The target is an acyl carrier protein from Burkholderiaceae.

Target sequence: MEDHVNVFDALAGLIPQIAAIEIAEASLTRDTMLTGDLMLDSISLLSLMALTEERFGISFAEHTEEVADLATVGDAVDLVETLLAVKV

Starting minibinder sequence: DERREARRKKLREFKLAARFIERMIKKLRKAGPGGDKKAIRRLFRFVQIFARSFERYLDELGDDEDEEVEDLKDAVDELVESVEELFEEYFAEA

This is the structural model for those sequences.
């Protein structure tokens, strides 16, 4: 498996598992609003974080402020990329 | 049927959210009482949101609670207690 996994594509695959509305994976962009566009409530966001930790083998425990401040899909991608860079 | 399916999907979300919170508790407990107090405050807020949302979910279920829901209620009680203990450990020397 390549070390340069596209984090956006992986997250775009997880989001439909949580979203209450039907989401076309191809319609997601970095600017897509998690609550405003995808209609994720607080529990859905925490669920997405659980799936993300499992998918990437990372932990958000030391980044709780960043988790609380996530607004867009791009924010989530950036946080995951940051955590993957230090995981090694 | 649609209502039941929506309740099942939401229940899965609560289970995932609880797993996330449990992992955060474990990590922050290992860091110890000298760790990041901001992280503990955020964890406590996540738990408050979770507990409030779960109470609403239980209210909407009424008498339709099954064994899976009852097991989650027990897990939530333990999770809340664990976070309260962790919070006290971090802020007891304020």
């Amino acid at each position: 498996m390549e070390d340069h996994v596209n984090v956006f594509d992986a997250l775009a695959g997880l989001i439909p598992q949580i979203a209450a509305i039907e989401i076309a994976e191809a319609s997601l962009t970095r600017d897509t609003m998690l609550t405003g566009d995808l209609m994720l409530d607080s529990i859905s966001l925490l669920s997405l974080m659980a799936l993300t930790e499992e998918r990437f083998g990372i932990s958000f425990a030391e980044h709780t402020e960043e988790v609380a401040d996530l607004a867009t899909v791009g924010d989530a991608v950036d946080l995951v990329e940051t955590l993957l860079a230090v995981k090694v | 049927d649609e209502r039941r399916e929506a309740r099942r999907k939401k229940l899965r979300e609560f289970k995932l959210a609880a797993r996330f919170i449990e992992r955060m508790i474990k990590k922050l407990r290992k860091a110890g009482p000298g760790g990041d107090k901001k992280a503990i405050r955020r964890l406590f807020r996540f738990v408050q949101i979770f507990a409030r949302s779960f109470e609403r979910y239980l209210d909407e279920l009424g008498d339709d609670e099954d064994e899976e829901v009852e097991d989650l209620k027990d897990a939530v009680d333990e999770l809340v207690e664990s976070v309260e203990e962790l919070f006290e450990e971090y802020f007891a020397e304020a």

Every structure and binding effect described here is predicted by computation, not measured.

What happens when K9->W and L16->N are made together in the binder's first helix?

Prediction: The mutant is level with the starting design by the score. K9 hydrogen-bonds to the backbone of target A19, whereas W9 rests against target Q17. L16 lies against target S47 and L51, whereas N16 hydrogen-bonds to S47 and lets go of L51. Binder E13 also loses its backbone hydrogen bond to S47, and binder R23 settles against target E54. Gains and losses may cancel. The starting design remains the baseline, the best design so far.

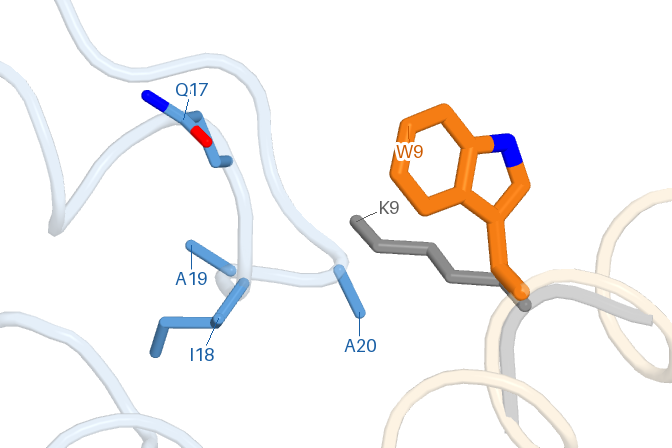
K9->W near target Q17, I18, A19 and A20, with the old side chain in gray, the new one in orange and target residues in blue. These views use one predicted model apiece and draw its polar contacts as dashes; a bond that most other predictions lack is treated as absent in the text.

What does E13->W, in the first helix, do to the baseline?

Prediction: This mutant is predicted to bind far worse. E13 hydrogen-bonds to target S44 and S47 and fits against both, although it sits near the like charge of target D41. With tryptophan there, no reliable binding pose emerges, so new contacts cannot be described. A large ring may simply not fit this polar spot. The swap is dropped.

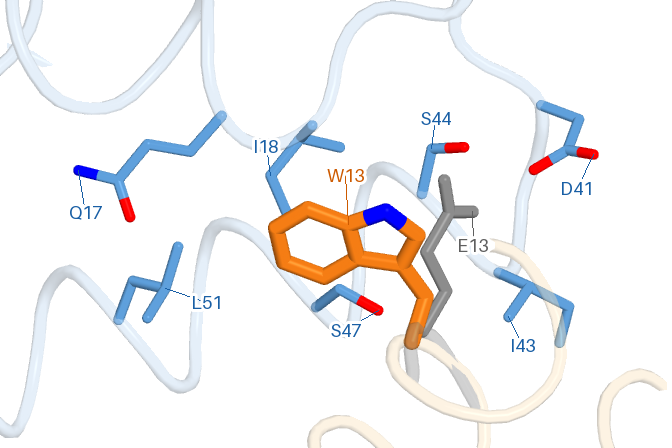
E13->W laid onto the earlier design's pose, near target I18, D41, S44 and S47.

How does the binder fare with K10->R in the first helix and R42->N in the second?

Prediction: The mutant is superior by the score. R10 preserves the salt bridge that K10 makes with target D41 and also leans on target I43. R42 lies across target T64 and A68, while the shorter N42 gives up A68 and hydrogen-bonds to T64, whose hydroxyl is a natural partner for an amide. Either swap could be responsible, and both enter the baseline.

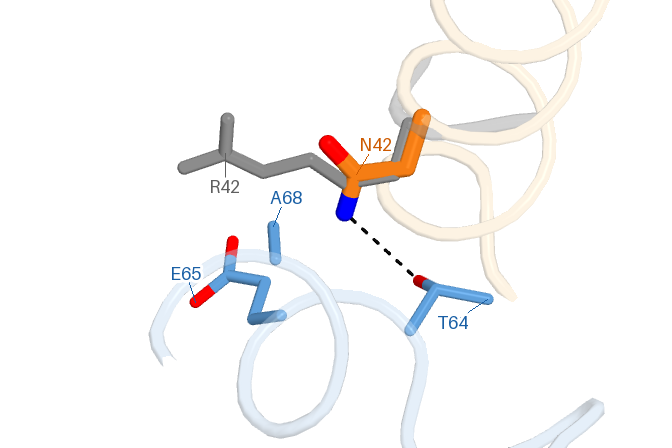
R42->N beside target T64, E65 and A68.

What comes of L16->N alone?

Prediction: The score is essentially unchanged. Leucine's contact with target L51 gives way to a hydrogen bond from asparagine to target S47, while binder E13 loses its backbone bond to that serine. This looks like an even exchange, and the baseline keeps L16.

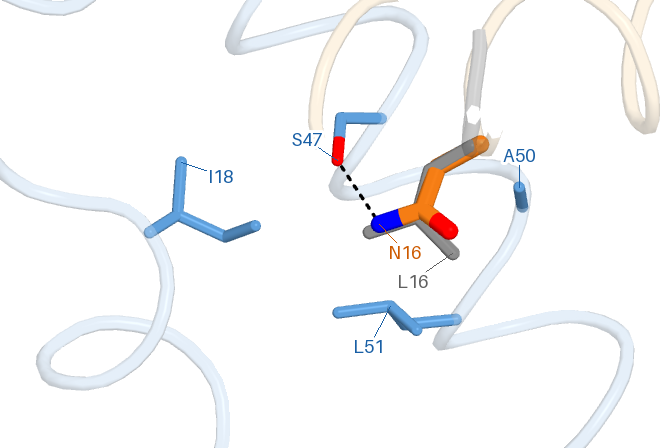
L16->N beside target I18, S47, A50 and L51.

What is the effect of K9->Q in the first helix with F50->D in the second?

Prediction: Binding is predicted to be far worse. K9 touches target I18 and bonds to the backbone of target A19, while Q9 bonds to the backbone of target Q17. Binder F50 covers target I43; D50 stays against it and hydrogen-bonds to target S42. Elsewhere, despite new contacts from binder R10 and E13, binder N42 leaves target T64 and binder R23 loses its bond to the backbone of target A50.

A carboxylate pressed against isoleucine, on an already acidic target, is a plausible cause, but the swaps are not separated. Neither is kept.

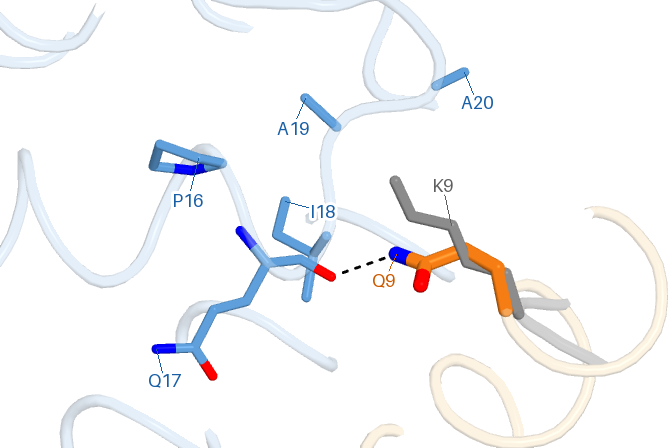
K9->Q near target P16, Q17, I18, A19 and A20.

How do L16->R and R23->N, both in the first helix, compare with the baseline?

Prediction: The pair is inferior by the score. R16 retains leucine's contacts with target S47 and L51 and hydrogen-bonds to S47, while binder E13 loses its backbone bond there. The larger change is at binder position 23. Arginine forms salt bridges with target E53 and E54 and bonds to the backbone of target A50, but the short, neutral N23 only grazes target E53 and A61. That loss is the likelier explanation, and both swaps are discarded.

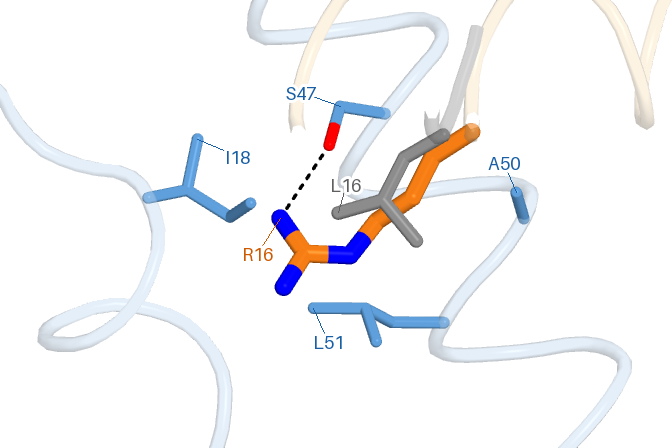
L16->R beside target I18, S47, A50 and L51.

What follows from K27->R in the first helix and I49->V in the second?

Prediction: The mutant is predicted to bind about as well as the baseline. R27 keeps lysine's contact with target A61 and reaches target S59 with a hydrogen bond. V49, like I49, only brushes target S42 and I43. The added bond brings no evident benefit, perhaps because water competes for this loop. The baseline stands.

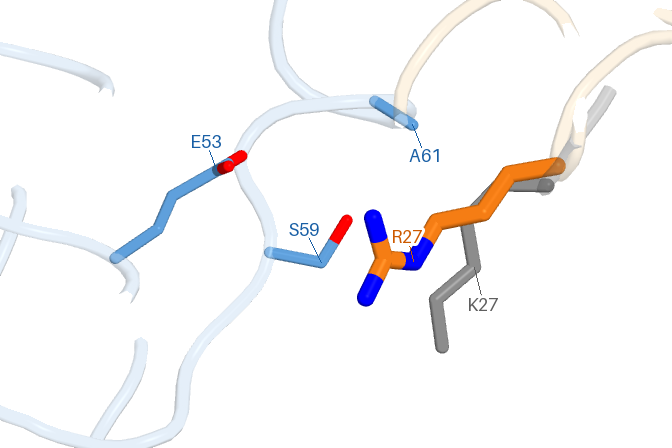
K27->R near target E53, S59 and A61.

What does F46->W do in the binder's second helix?

Prediction: This mutant is predicted to bind better. In the baseline, binder F46 touches target L46 and T64. Tryptophan holds both and extends to target V67 and A68. Its broader ring probably covers this largely nonpolar patch more fully. As the only swap, it earns the credit, and W46 joins the baseline.

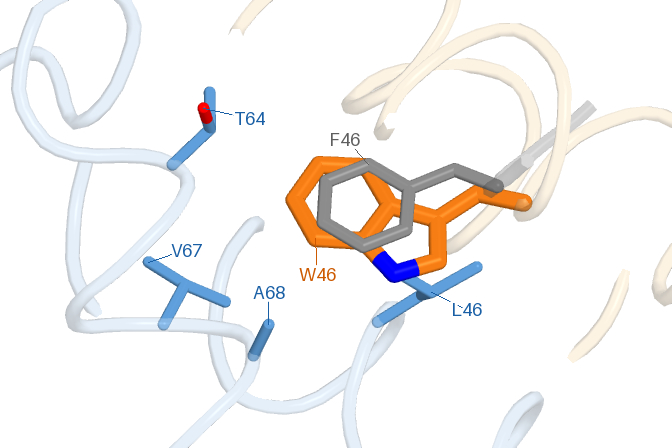
F46->W against target L46, T64, V67 and A68.

How does L16->N fare with binder W46 in place?

Prediction: By the score, the mutant and the baseline are about equal. This time N16 retains leucine's contacts with both target S47 and L51. Its hydrogen bond to S47 again comes with the loss of the backbone bond from binder E13, so the trade still appears even. L16 stays.

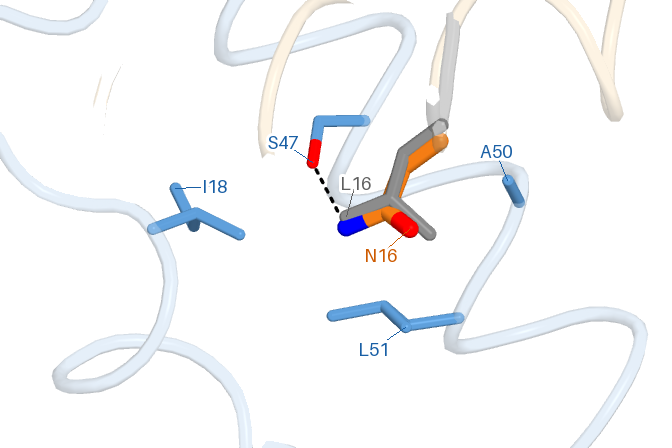
L16->N near target I18, S47, A50 and L51.

What happens when E13->N accompanies L16->N in the first helix?

Prediction: The double mutant is superior by the score. E13 touches and hydrogen-bonds to target S44. N13 instead nestles against target I18 and S47, bonding to the backbone of I18 and to S47. N16 adds its own bond to S47 and preserves leucine's contacts. Binder K9 gains a bond to the backbone of target P16, while binder R10 loses target D41 and I43.

Because L16->N alone makes no difference on the same baseline, the gain points to E13->N, though it may depend on N16. A compact, neutral amide probably suits this spot, offering hydrogen bonds without tryptophan's bulk or a negative charge near D41. Both swaps are carried forward.

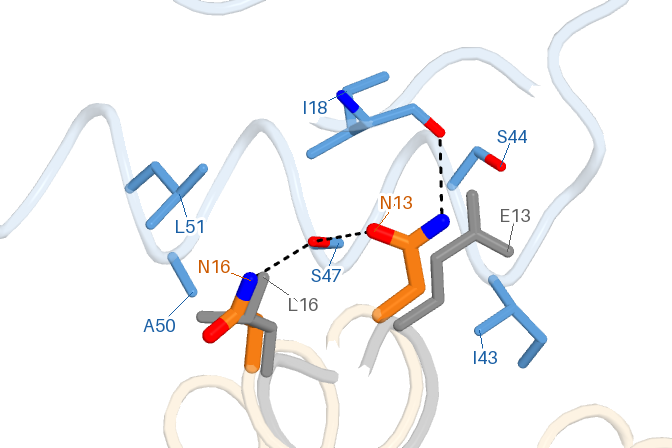
E13->N and L16->N among target I18, I43, S44, S47, A50 and L51.

What is the result of F50->L in the second helix?

Prediction: Predicted binding hardly moves. Leucine sits against target I43 as phenylalanine does, and binder I49 comes into contact with target S42. Given the earlier aspartate mutant, the position seems to favor a nonpolar side chain without needing a ring. The baseline keeps F50.

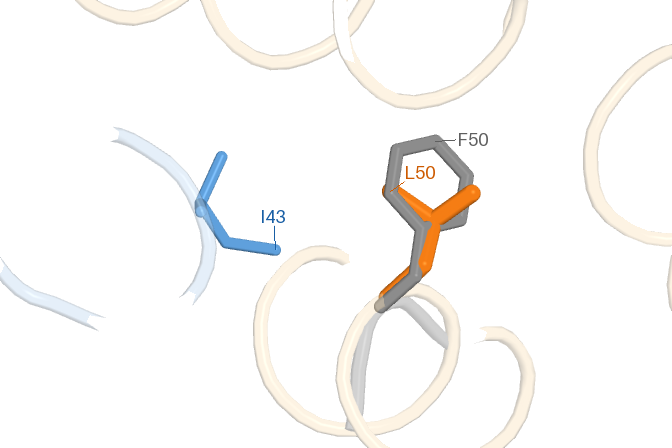
F50->L beside target I43.

What do I21->L in the first helix and E60->A in the second change?

Prediction: The mutant ties with the baseline by the score. I21 has no consistent target partner, whereas L21 reaches target L46. Neither E60 nor A60 holds a contact with the target. Binder R10 also regains target D41 and I43. The contacts do not explain why these additions bring no gain, and neither swap is adopted.

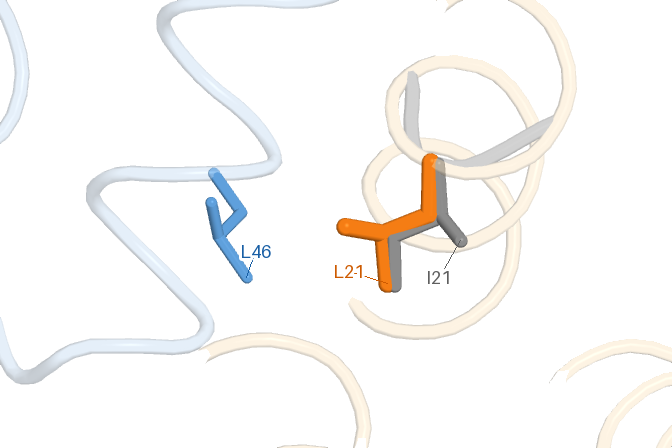
I21->L near target L46.

How does the binder respond to K9->R with R23->I, both in the first helix?

Prediction: It is predicted to bind worse. K9 hydrogen-bonds to the backbone of target P16 and A19, while R9 merely lies against target A19 and A20, although binder R12 picks up a bond to the backbone of target Q17. I23 scarcely reaches target E53 and cannot replace arginine's salt bridges or its bond to target A50. Both positions lose polar contacts, so either may contribute. The mutant is set aside.

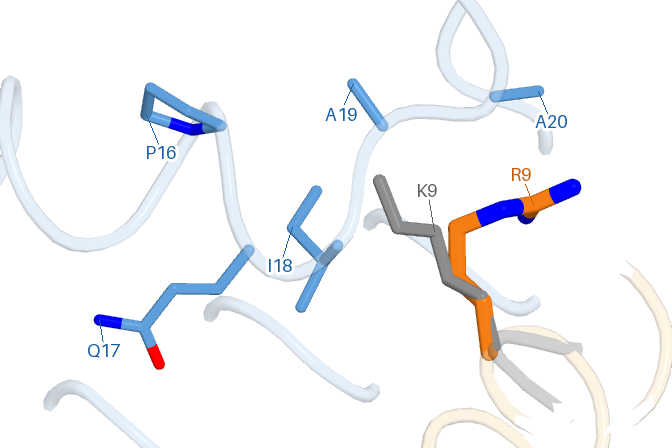
K9->R near target P16, Q17, I18, A19 and A20.

What comes of F20->L in the first helix with I40->V in the second?

Prediction: The score stays about the same. Binder F20 spans target L46, M49, A50, E53 and F60, and leucine keeps all but F60. Binder M24 takes up that contact, which may compensate, and binder K27 meets target S59. Binder position 40 makes no lasting target contact with either side chain. The baseline is unchanged.

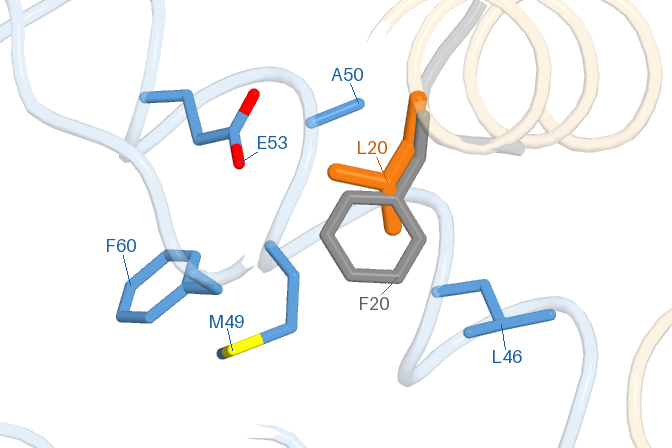
F20->L against target L46, M49, A50, E53 and F60.

What does S53->F do in the binder's second helix?

Prediction: Binding is expected to be much the same. S53 touches target I43, and F53 reaches target D41 as well, while binder R10 recovers its contacts with both. The ring is accommodated, but an aspartate probably offers it little useful nonpolar surface. S53 is retained.

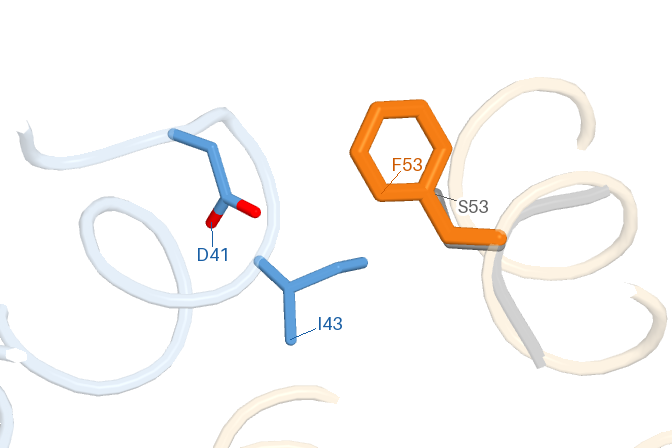
S53->F beside target D41 and I43.

What is the effect of R23->K in the first helix with A39->G in the second?

Prediction: The mutant is inferior by the score. K23 keeps the salt bridge to target E53 but loses arginine's hold on target E54 and the backbone of A50. A39 skims target A61 and T64, G39 skims only T64, and binder I49 gains contact with target S42.

Charge alone may be insufficient, since arginine's broad guanidinium group can engage several partners at once. Glycine could also weaken the helix, so the cause is uncertain. Neither swap is kept.

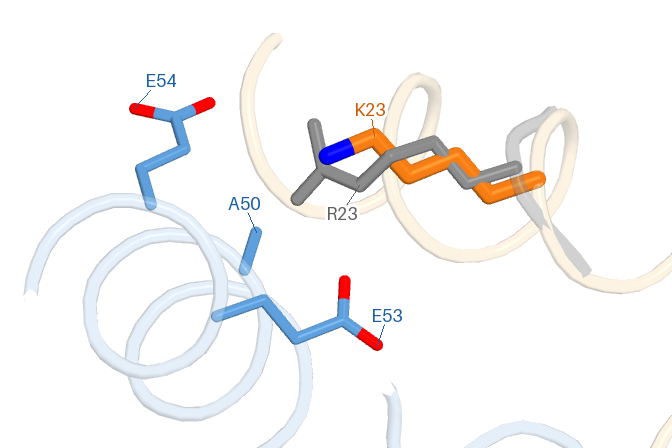
R23->K near target A50, E53 and E54.

How does E55->S in the second helix compare with the baseline?

Prediction: The two are comparable by the score. Neither glutamate nor serine at this binder position stays in contact with the target, which probably explains the indifference. The baseline keeps E55.

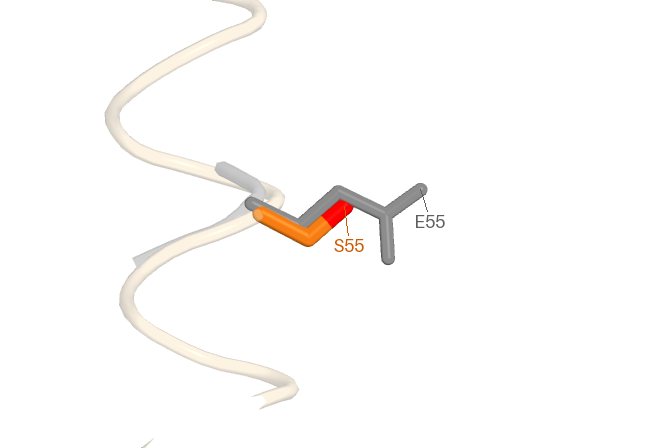
E55->S, with no target residue close enough to be drawn.

The best design overall carries K10->R, E13->N, L16->N, R42->N and F46->W. It is predicted to bind far better than the starting design, and its interface is modelled with confidence.

Final sequence: DERREARRKRLRNFKNAARFIERMIKKLRKAGPGGDKKAIRNLFRWVQIFARSFERYLDELGDDEDEEVEDLKDAVDELVESVEELFEEYFAEA

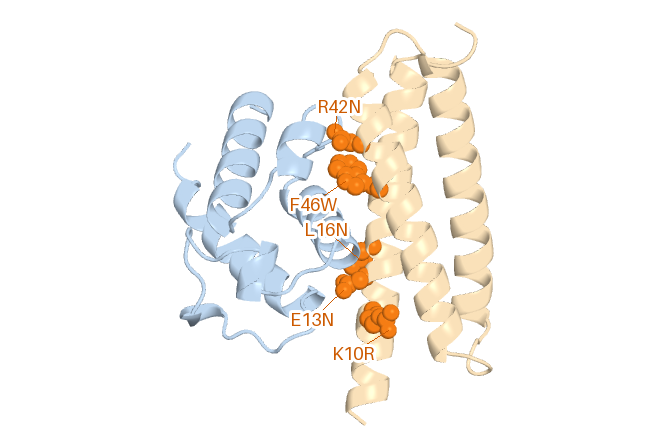
The final complex, with the target in pale blue, the binder in pale orange and side chains that differ from the start as orange spheres.

The predictions favor a nonpolar center bordered by well-placed polar groups. Tryptophan at binder position 46 covers target L46, T64 and V67. Binder position 20 covers target L46, M49 and A50, and binder F14 and position 50 cover target I43. Phenylalanine or leucine serves at both 20 and 50.

Around that center, the favored binder residues are N13, with N16 alongside, for target I18 and S47, and R23 for target E53, E54 and the A50 backbone. Every mutant lacking R23 fares worse, though each carries a second swap. Binder K9 bonds to the backbone of target P16 and A19, and binder N42 to target T64 and E65, although N42's benefit is not separated from that of R10.

The predictions argue against tryptophan at binder position 13 and, less certainly, against aspartate at 50 or replacing R23. Extra contacts from binder positions 21, 27 and 53 bring no evident gain in predicted binding.